Client: The target is the bacterial nucleoside diphosphate kinase regulator.

Target sequence: MSVLPPITVSTLDSDRLYALLDKLPADAFPDADALEAELGRATVLEQADMPDDVVSMHSTARFLMTPGDKEFELTLCFPHEIDGAAGKVSVTAPVGSALLGLSVGQSIDWPAPGGKEVKVKILSVSK

Starting minibinder: SPPSEENVEIAALYLAFFARAYPEGPTIKSLEKAYERYRDQLEEKLSEEEIKEGLEKAKKALAQ

Predicted structure:
């Protein structure tokens, strides 16, 4: 867990995410402390210096899921932007907080019931 | 066409992942939310029957 490099976020996203964490109640979502910790150790870059291949707020990540080798897209959003539309995920959800700051080519392994797991690999990022 | 066992397993794994798009997930409720919200994207890749059976498989695995 702690062997992974720090995530990369823009100054704009860092400011907005800290503002979100300050605004929400302390127990607003289970991963709030983890998100704050990730932000605290993040590499923070000016907006103009952000790589185009890093998942950021409002970007759409296209990713490959294995097993099955199926591709999906999710757009990373703030909680107030979540509606019934497919493809949006809140940064406060476990999937959303885990996607934040990943680069194309990086993978995350997710535990699944029955001792199984799913690998998610970032294929592209668009805004 | 009849669902394949492999694709049912894959659907169950994917629903468990998408259930984590909800803060409470994975739970029976978040699995059902994931099915309803993401079924169109899943149906591009898997049959409706495979997804429904995958949902029930994921629910059973949580009960373990």
């Amino acid at each position: 867990m702690s062997v992974l490099p720090p995530i990369t976020v823009s100054t704009l996203d860092s400011d907005r995410l800290y503002a979100l964490l300050d605004k929400l109640p302390a127990d607003a979502f289970p991963d709030a402390d983890a998100l704050e910790a990730e932000l605290g150790r993040a590499t923070v870059l000016e907006q103009a210096d952000m790589p185009d291949d890093v998942v950021s707020m409002h970007s759409t990540a296209r990713f490959l899921m294995t097993p099955g080798d199926k591709e999906f897209e999710l757009t990373l959003c703030f909680p107030h932007e979540i509606d019934g539309a497919a493809g949006k995920v809140s940064v406060t959800a476990p999937v959303g907080s885990a996607l934040l700051g990943l680069s194309v080519g990086q993978s995350i392994d997710w535990p699944a019931p029955g001792g199984k797991e799913v690998k998610v690999k970032i294929l592209s990022v668009s805004k | 066409s009849p669902p394949s066992e492999e694709n049912v397993e894959i659907a169950a794994l994917y629903l468990a992942f998408f259930a984590r798009a909800y803060p409470e997930g994975p739970t029976i409720k978040s699995l059902e939310k994931a099915y309803e919200r993401y079924r169109d994207q899943l149906e591009e890749k898997l049959s409706e029957e495979e997804i429904k059976e995958g949902l029930e498989k994921a629910k059973k695995a949580l009960a373990q």

Consultant: Every structure and binding outcome here is a computational prediction, not a measurement.

Client: What does F18L do? In the binder's first helix, F18 rests against target F63, M65, F72 and L74.

Consultant: Predicted affinity decreases. Leucine reaches only target F72, so it is probably too small to cover this hydrophobic patch.

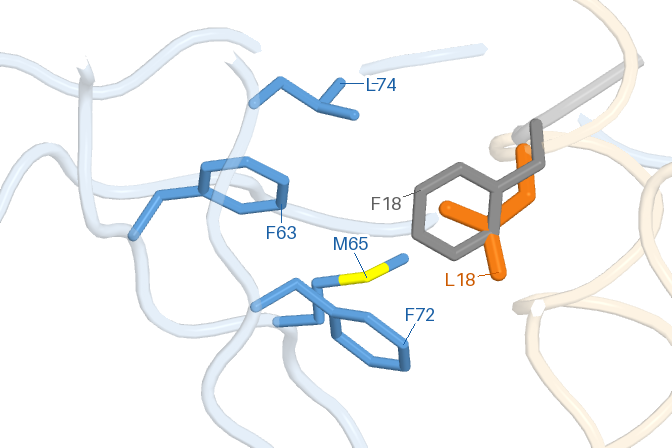
F18L, with the old side chain gray, the new one orange, and target F63, M65, F72 and L74 blue. These views use one predicted model apiece and draw its polar contacts as dashes; the description keeps to bonds found in a majority of the models.

Client: And F18L with R20L and R37K? Binder R20, also in helix 1, touches target P94 and W110 and hydrogen-bonds to the V95 and P111 backbones. R37, in helix 2, bonds to the target backbone at A85 and K88.

Consultant: A predicted loss. L18 again meets only target F72, L20 trades the P111 bond for nonpolar contact with V95, and K37 shifts to target G84 and A86. No single substitution can be blamed.

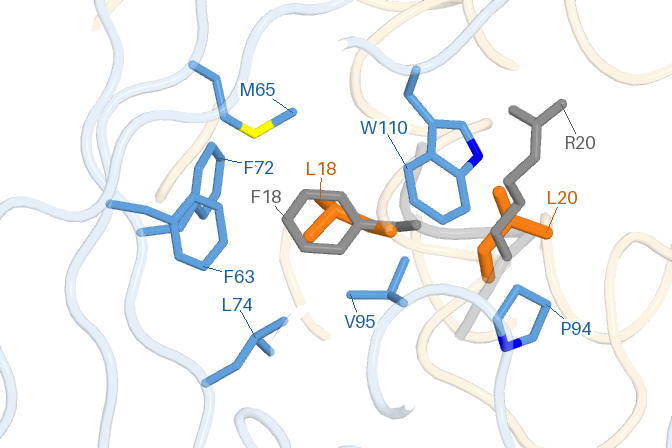
R20L and F18L beside target F63, F72, V95 and W110.

Client: What about P23Y? This binder loop proline only grazes target P30, A93 and P94.

Consultant: Predicted affinity is essentially unchanged, so the start remains the reference. Tyrosine reaches target F29, apparently to little benefit.

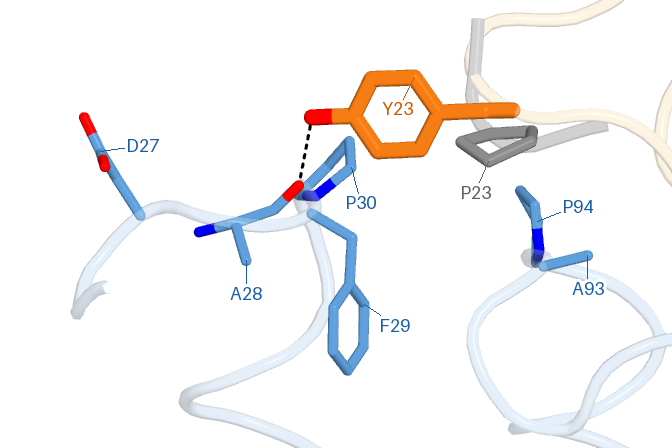
P23Y near target F29, P30, A93 and P94.

Client: How does F18V fare, at the patch around target F72?

Consultant: It brings a large predicted loss. The mutant cannot be placed reliably on the target, so there are no contacts to read. Short, branched valine presumably covers even less than leucine.

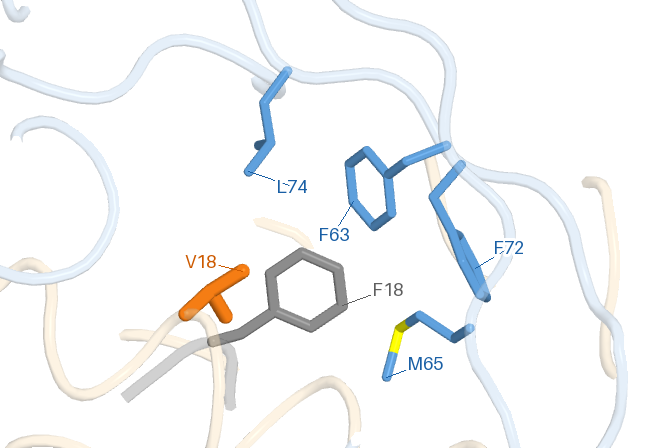
F18V with target F63, M65, F72 and L74.

Client: And R20I, replacing the arginine beside target P94 and W110?

Consultant: Predicted affinity decreases. Isoleucine touches target P94, V95 and W110, but the hydrogen bonds to V95 and P111 disappear. Nonpolar contact seemingly fails to compensate.

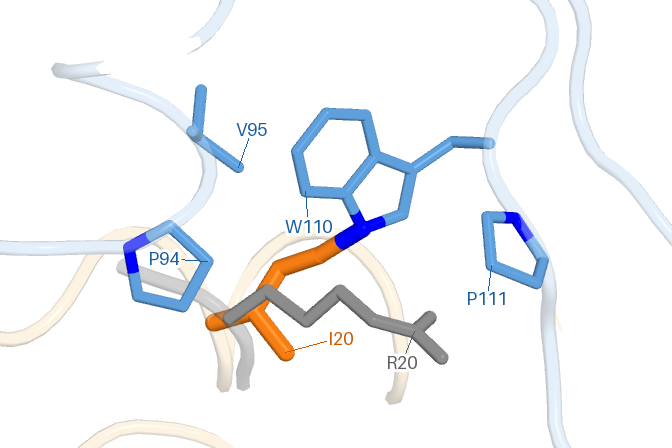
R20I beside target P94, V95, W110 and P111.

Client: What of Y14V? In helix 1, Y14 lies against target M65, P67, K70 and F72, hydrogen-bonding to the backbone there.

Consultant: A predicted gain, and this mutant becomes the reference. Valine keeps target M65 and F72 without the hydrogen bonds, while binder Y38 gains target G87 and binder Q41 moves from F72 to E73. These contacts do not readily explain the gain.

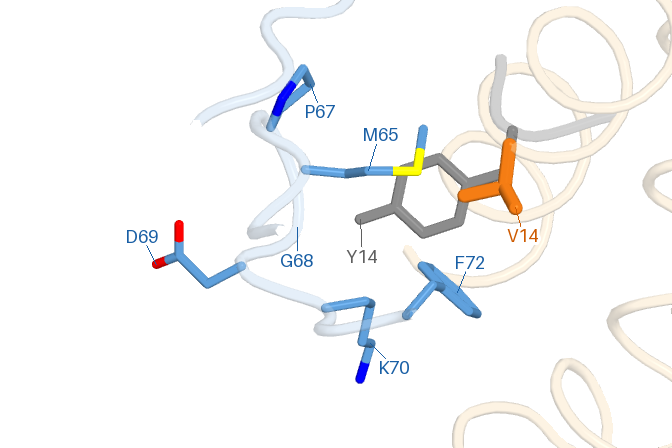
Y14V among target M65, P67, K70 and F72.

Client: Does P26A matter? That binder loop residue has no lasting target contact.

Consultant: Predicted affinity decreases, although alanine makes no lasting contact either. Proline's rigidity may help hold the binder's shape.

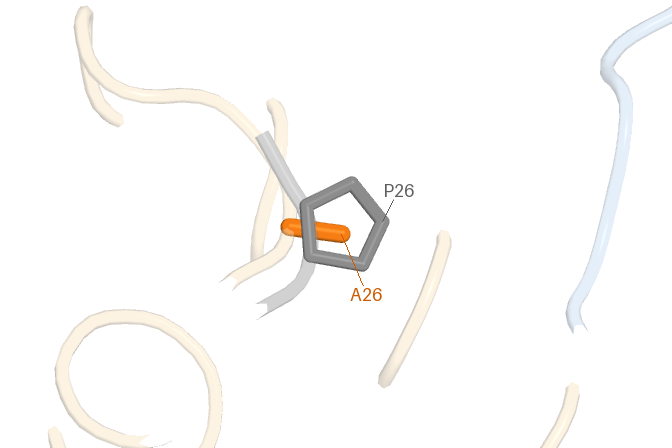
P26A, with no target residue close enough to draw.

Client: What about F18W? In this reference, F18 touches target F72 and L74.

Consultant: The result is a predicted loss. Tryptophan adds target F63, but binder Y38 loses target L74 and K88, and binder R20 loses its P111 bond. The larger ring may unsettle its neighbours here.

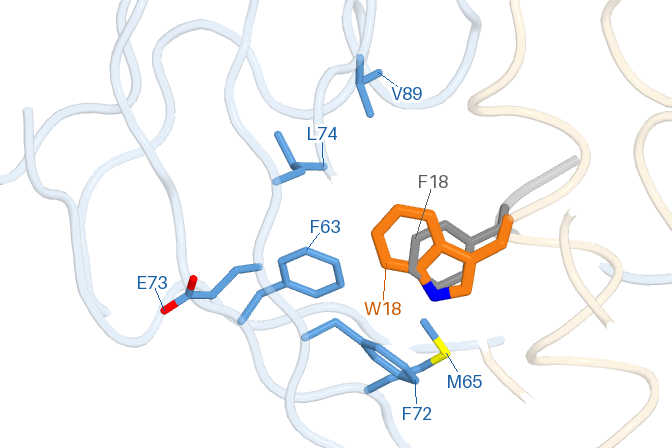
F18W against target F63, F72 and L74.

Client: And L13R? In helix 1, L13 nestles against target P67, K116 and V118.

Consultant: Predicted affinity decreases sharply. Arginine reaches target A112 and bonds to the E117 backbone, but leaves V118 and puts a positive charge beside K116. Repulsion is a likely cause.

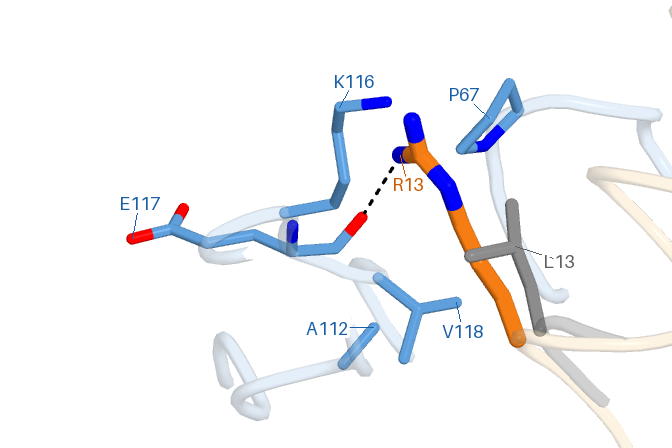
L13R near target P67, K116, E117 and V118.

Client: Suppose F18W comes with R20S and Q41L? F18 touches target F72 and L74, R20 engages target V95, W110 and P111, and Q41, in helix 2, bonds to target E73's backbone.

Consultant: Together they give a predicted loss. W18 adds target F63, S20 hydrogen-bonds to target W110 but leaves P111, and L41 trades target E73 for F72. Their separate effects are unresolved.

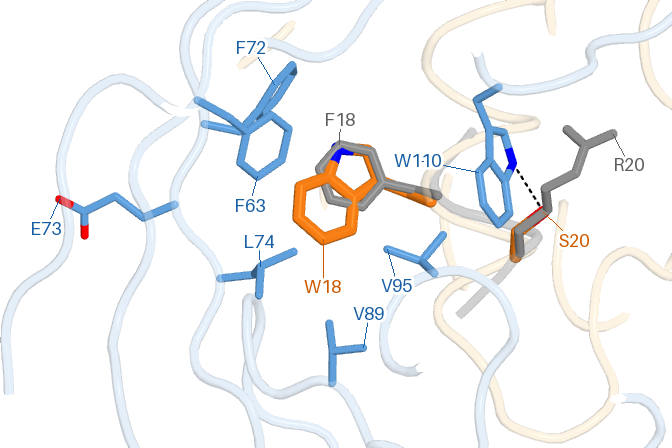
R20S and F18W with target F63, F72, V95 and W110.

Client: What does I10H do? I10, in helix 1, touches target G68.

Consultant: It causes a large predicted loss. Histidine keeps target G68 and adds P67, so the contacts offer no explanation. Perhaps a polar ring suits this loop poorly.

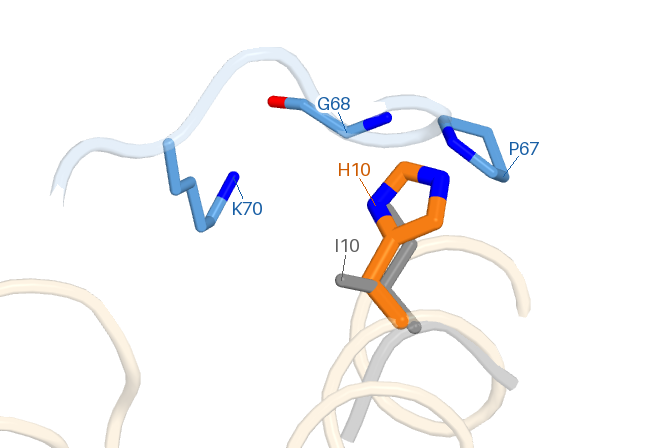
I10H beside target P67, G68 and K70.

Client: How about V14Y, R20S and E53K? V14 touches target M65 and F72, R20 engages target V95, W110 and P111, and E53, in helix 3, has no stable target contact.

Consultant: Predicted affinity increases, and all three substitutions enter the reference. Y14 bonds to the target backbone at M65, P67, D69 and K70 and reaches V118. S20 keeps the backbone bond to target V95 and hydrogen-bonds to W110, while K53 stays off the interface. This mutant alone cannot apportion the credit.

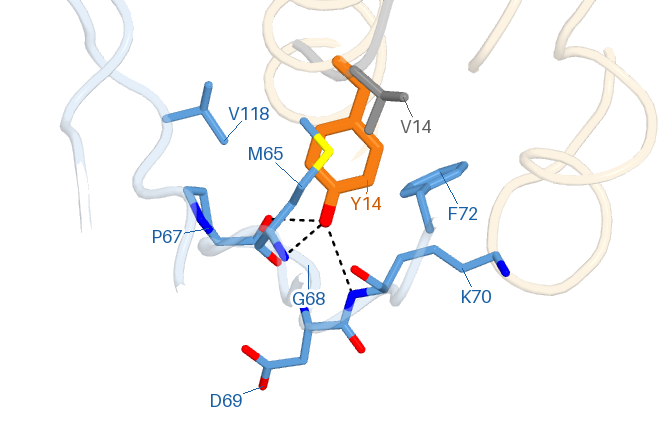
V14Y among target M65, P67, D69, K70 and V118.

Client: And F18W on this reference, where F18 meets target F63, M65, F72 and L74?

Consultant: Now it yields a predicted gain and is carried forward. W18 touches target F63, F72 and L74, and binder A21 gains target V89. Those contacts also appear in the earlier tryptophan mutants, so they do not explain the reversal. Both of those carry V14, suggesting that tryptophan may depend on Y14, one helical turn away.

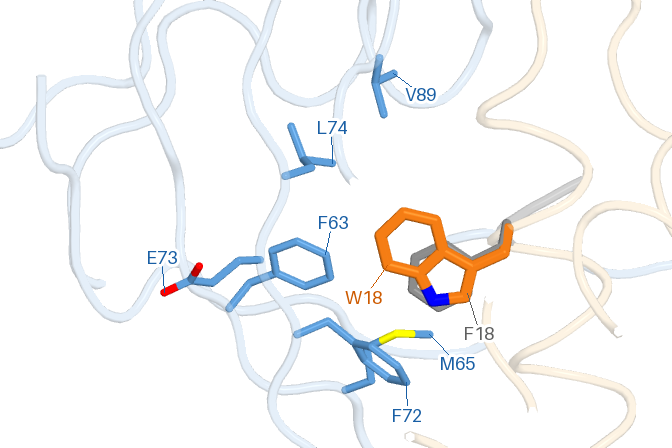
F18W with target F63, F72, L74 and V89.

Client: What about reverting with S20R? S20 touches target W110 and shares a backbone hydrogen bond with V95.

Consultant: Predicted affinity decreases, which isolates serine as preferable in this background. Arginine regains target P94 and the P111 bond, so added contact is no guarantee of benefit. Ordering its long, flexible chain may cost more than it returns.

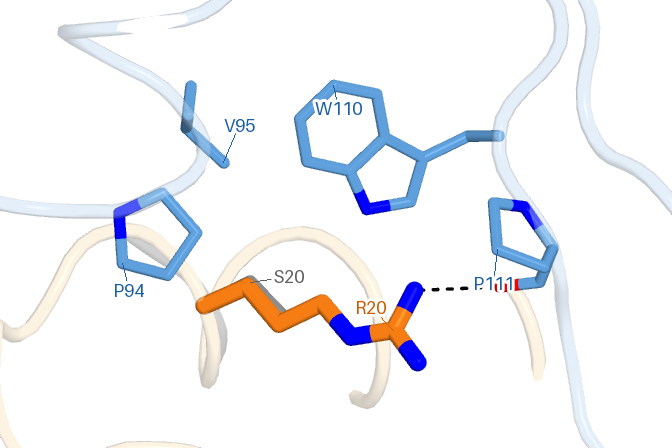
S20R beside target P94, V95, W110 and P111.

Client: And E9R, I10L and L13F, all in helix 1? E9 just brushes target K116, I10 touches target P67 and G68, and L13 meets target P67 and K116.

Consultant: A large predicted loss. R9 finds no steady partner, L10 keeps the same contacts, and F13 leaves target P67 for A112, P113 and V118. Binder Y14 loses its bonds to target M65 and D69. Bulk at 13 or positive charge at 9 could contribute, but neither is isolated.

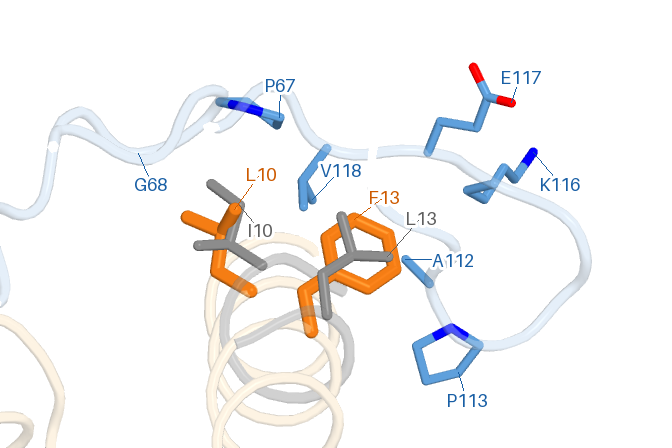
L13F and I10L near target P67, G68, P113 and K116.

Client: What happens with Y14A, Y22F and A61I? Y14 engages the target loop around P67, binder loop residue Y22 skims target A93 and P94, and A61, in helix 3, touches target P113.

Consultant: Predicted affinity decreases steeply. A14 retains only target M65 and F72, while F22 and I61 keep their predecessors' contacts. Binder E44 loses its salt bridge to target K70. Removing Y14 is a plausible cause, but the earlier Y14V gain and the accompanying substitutions leave that uncertain.

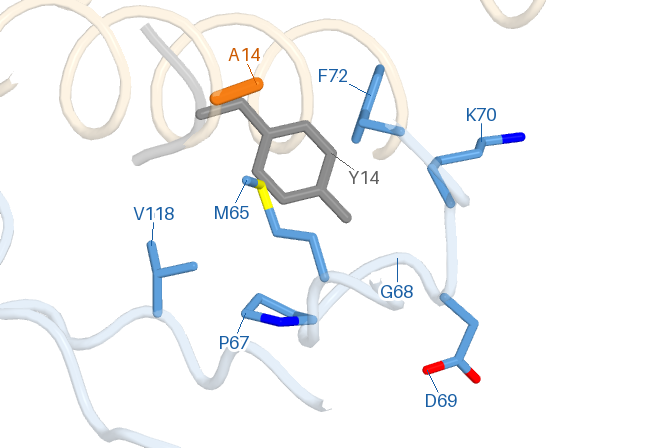
Y14A among target M65, P67, K70 and F72.

Client: Which design comes out best overall?

Consultant: The one carrying F18W, R20S and E53K, with a confidently modelled interface and a large predicted gain over the start: SPPSEENVEIAALYLAFWASAYPEGPTIKSLEKAYERYRDQLEEKLSEEEIKKGLEKAKKALAQ

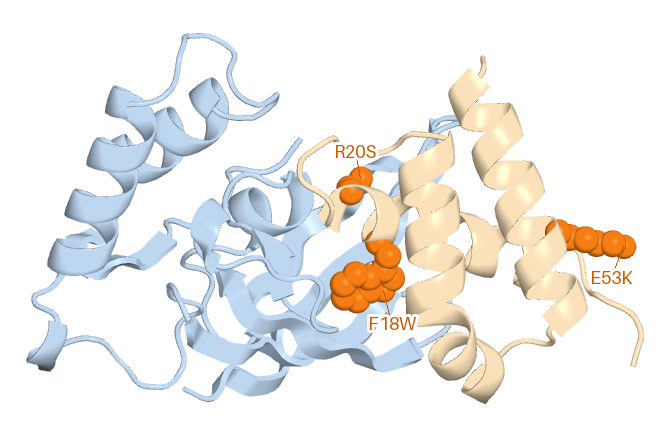
The final complex, with the target pale blue, the binder pale orange and side chains that differ from the start as orange spheres.

Client: So what does this target want from a binder?

Consultant: The predictions favor a helix presenting large aromatics to its hydrophobic strands. Binder F17, never varied, covers target F63, M65, V95, W110 and V120. Position 18 prefers an aromatic to leucine or valine, with tryptophan ahead only alongside Y14, S20 and K53. Binder Y14 hydrogen-bonds to the target backbone around P67, although valine does better in the starting background.

They also favor isoleucine at 10 and leucine at 13 against target P67, and, in the final background, a small serine at 20 beside target V95 and W110. Helix 2 adds support, with Q41 and L42 on target F72, and E44 and K45 at target K70.

They disfavor arginine at 13 next to target K116, histidine at 10, isoleucine at 20 and alanine in place of binder P26. Since the same substitution can lose in one background and gain in another, each is best judged in context.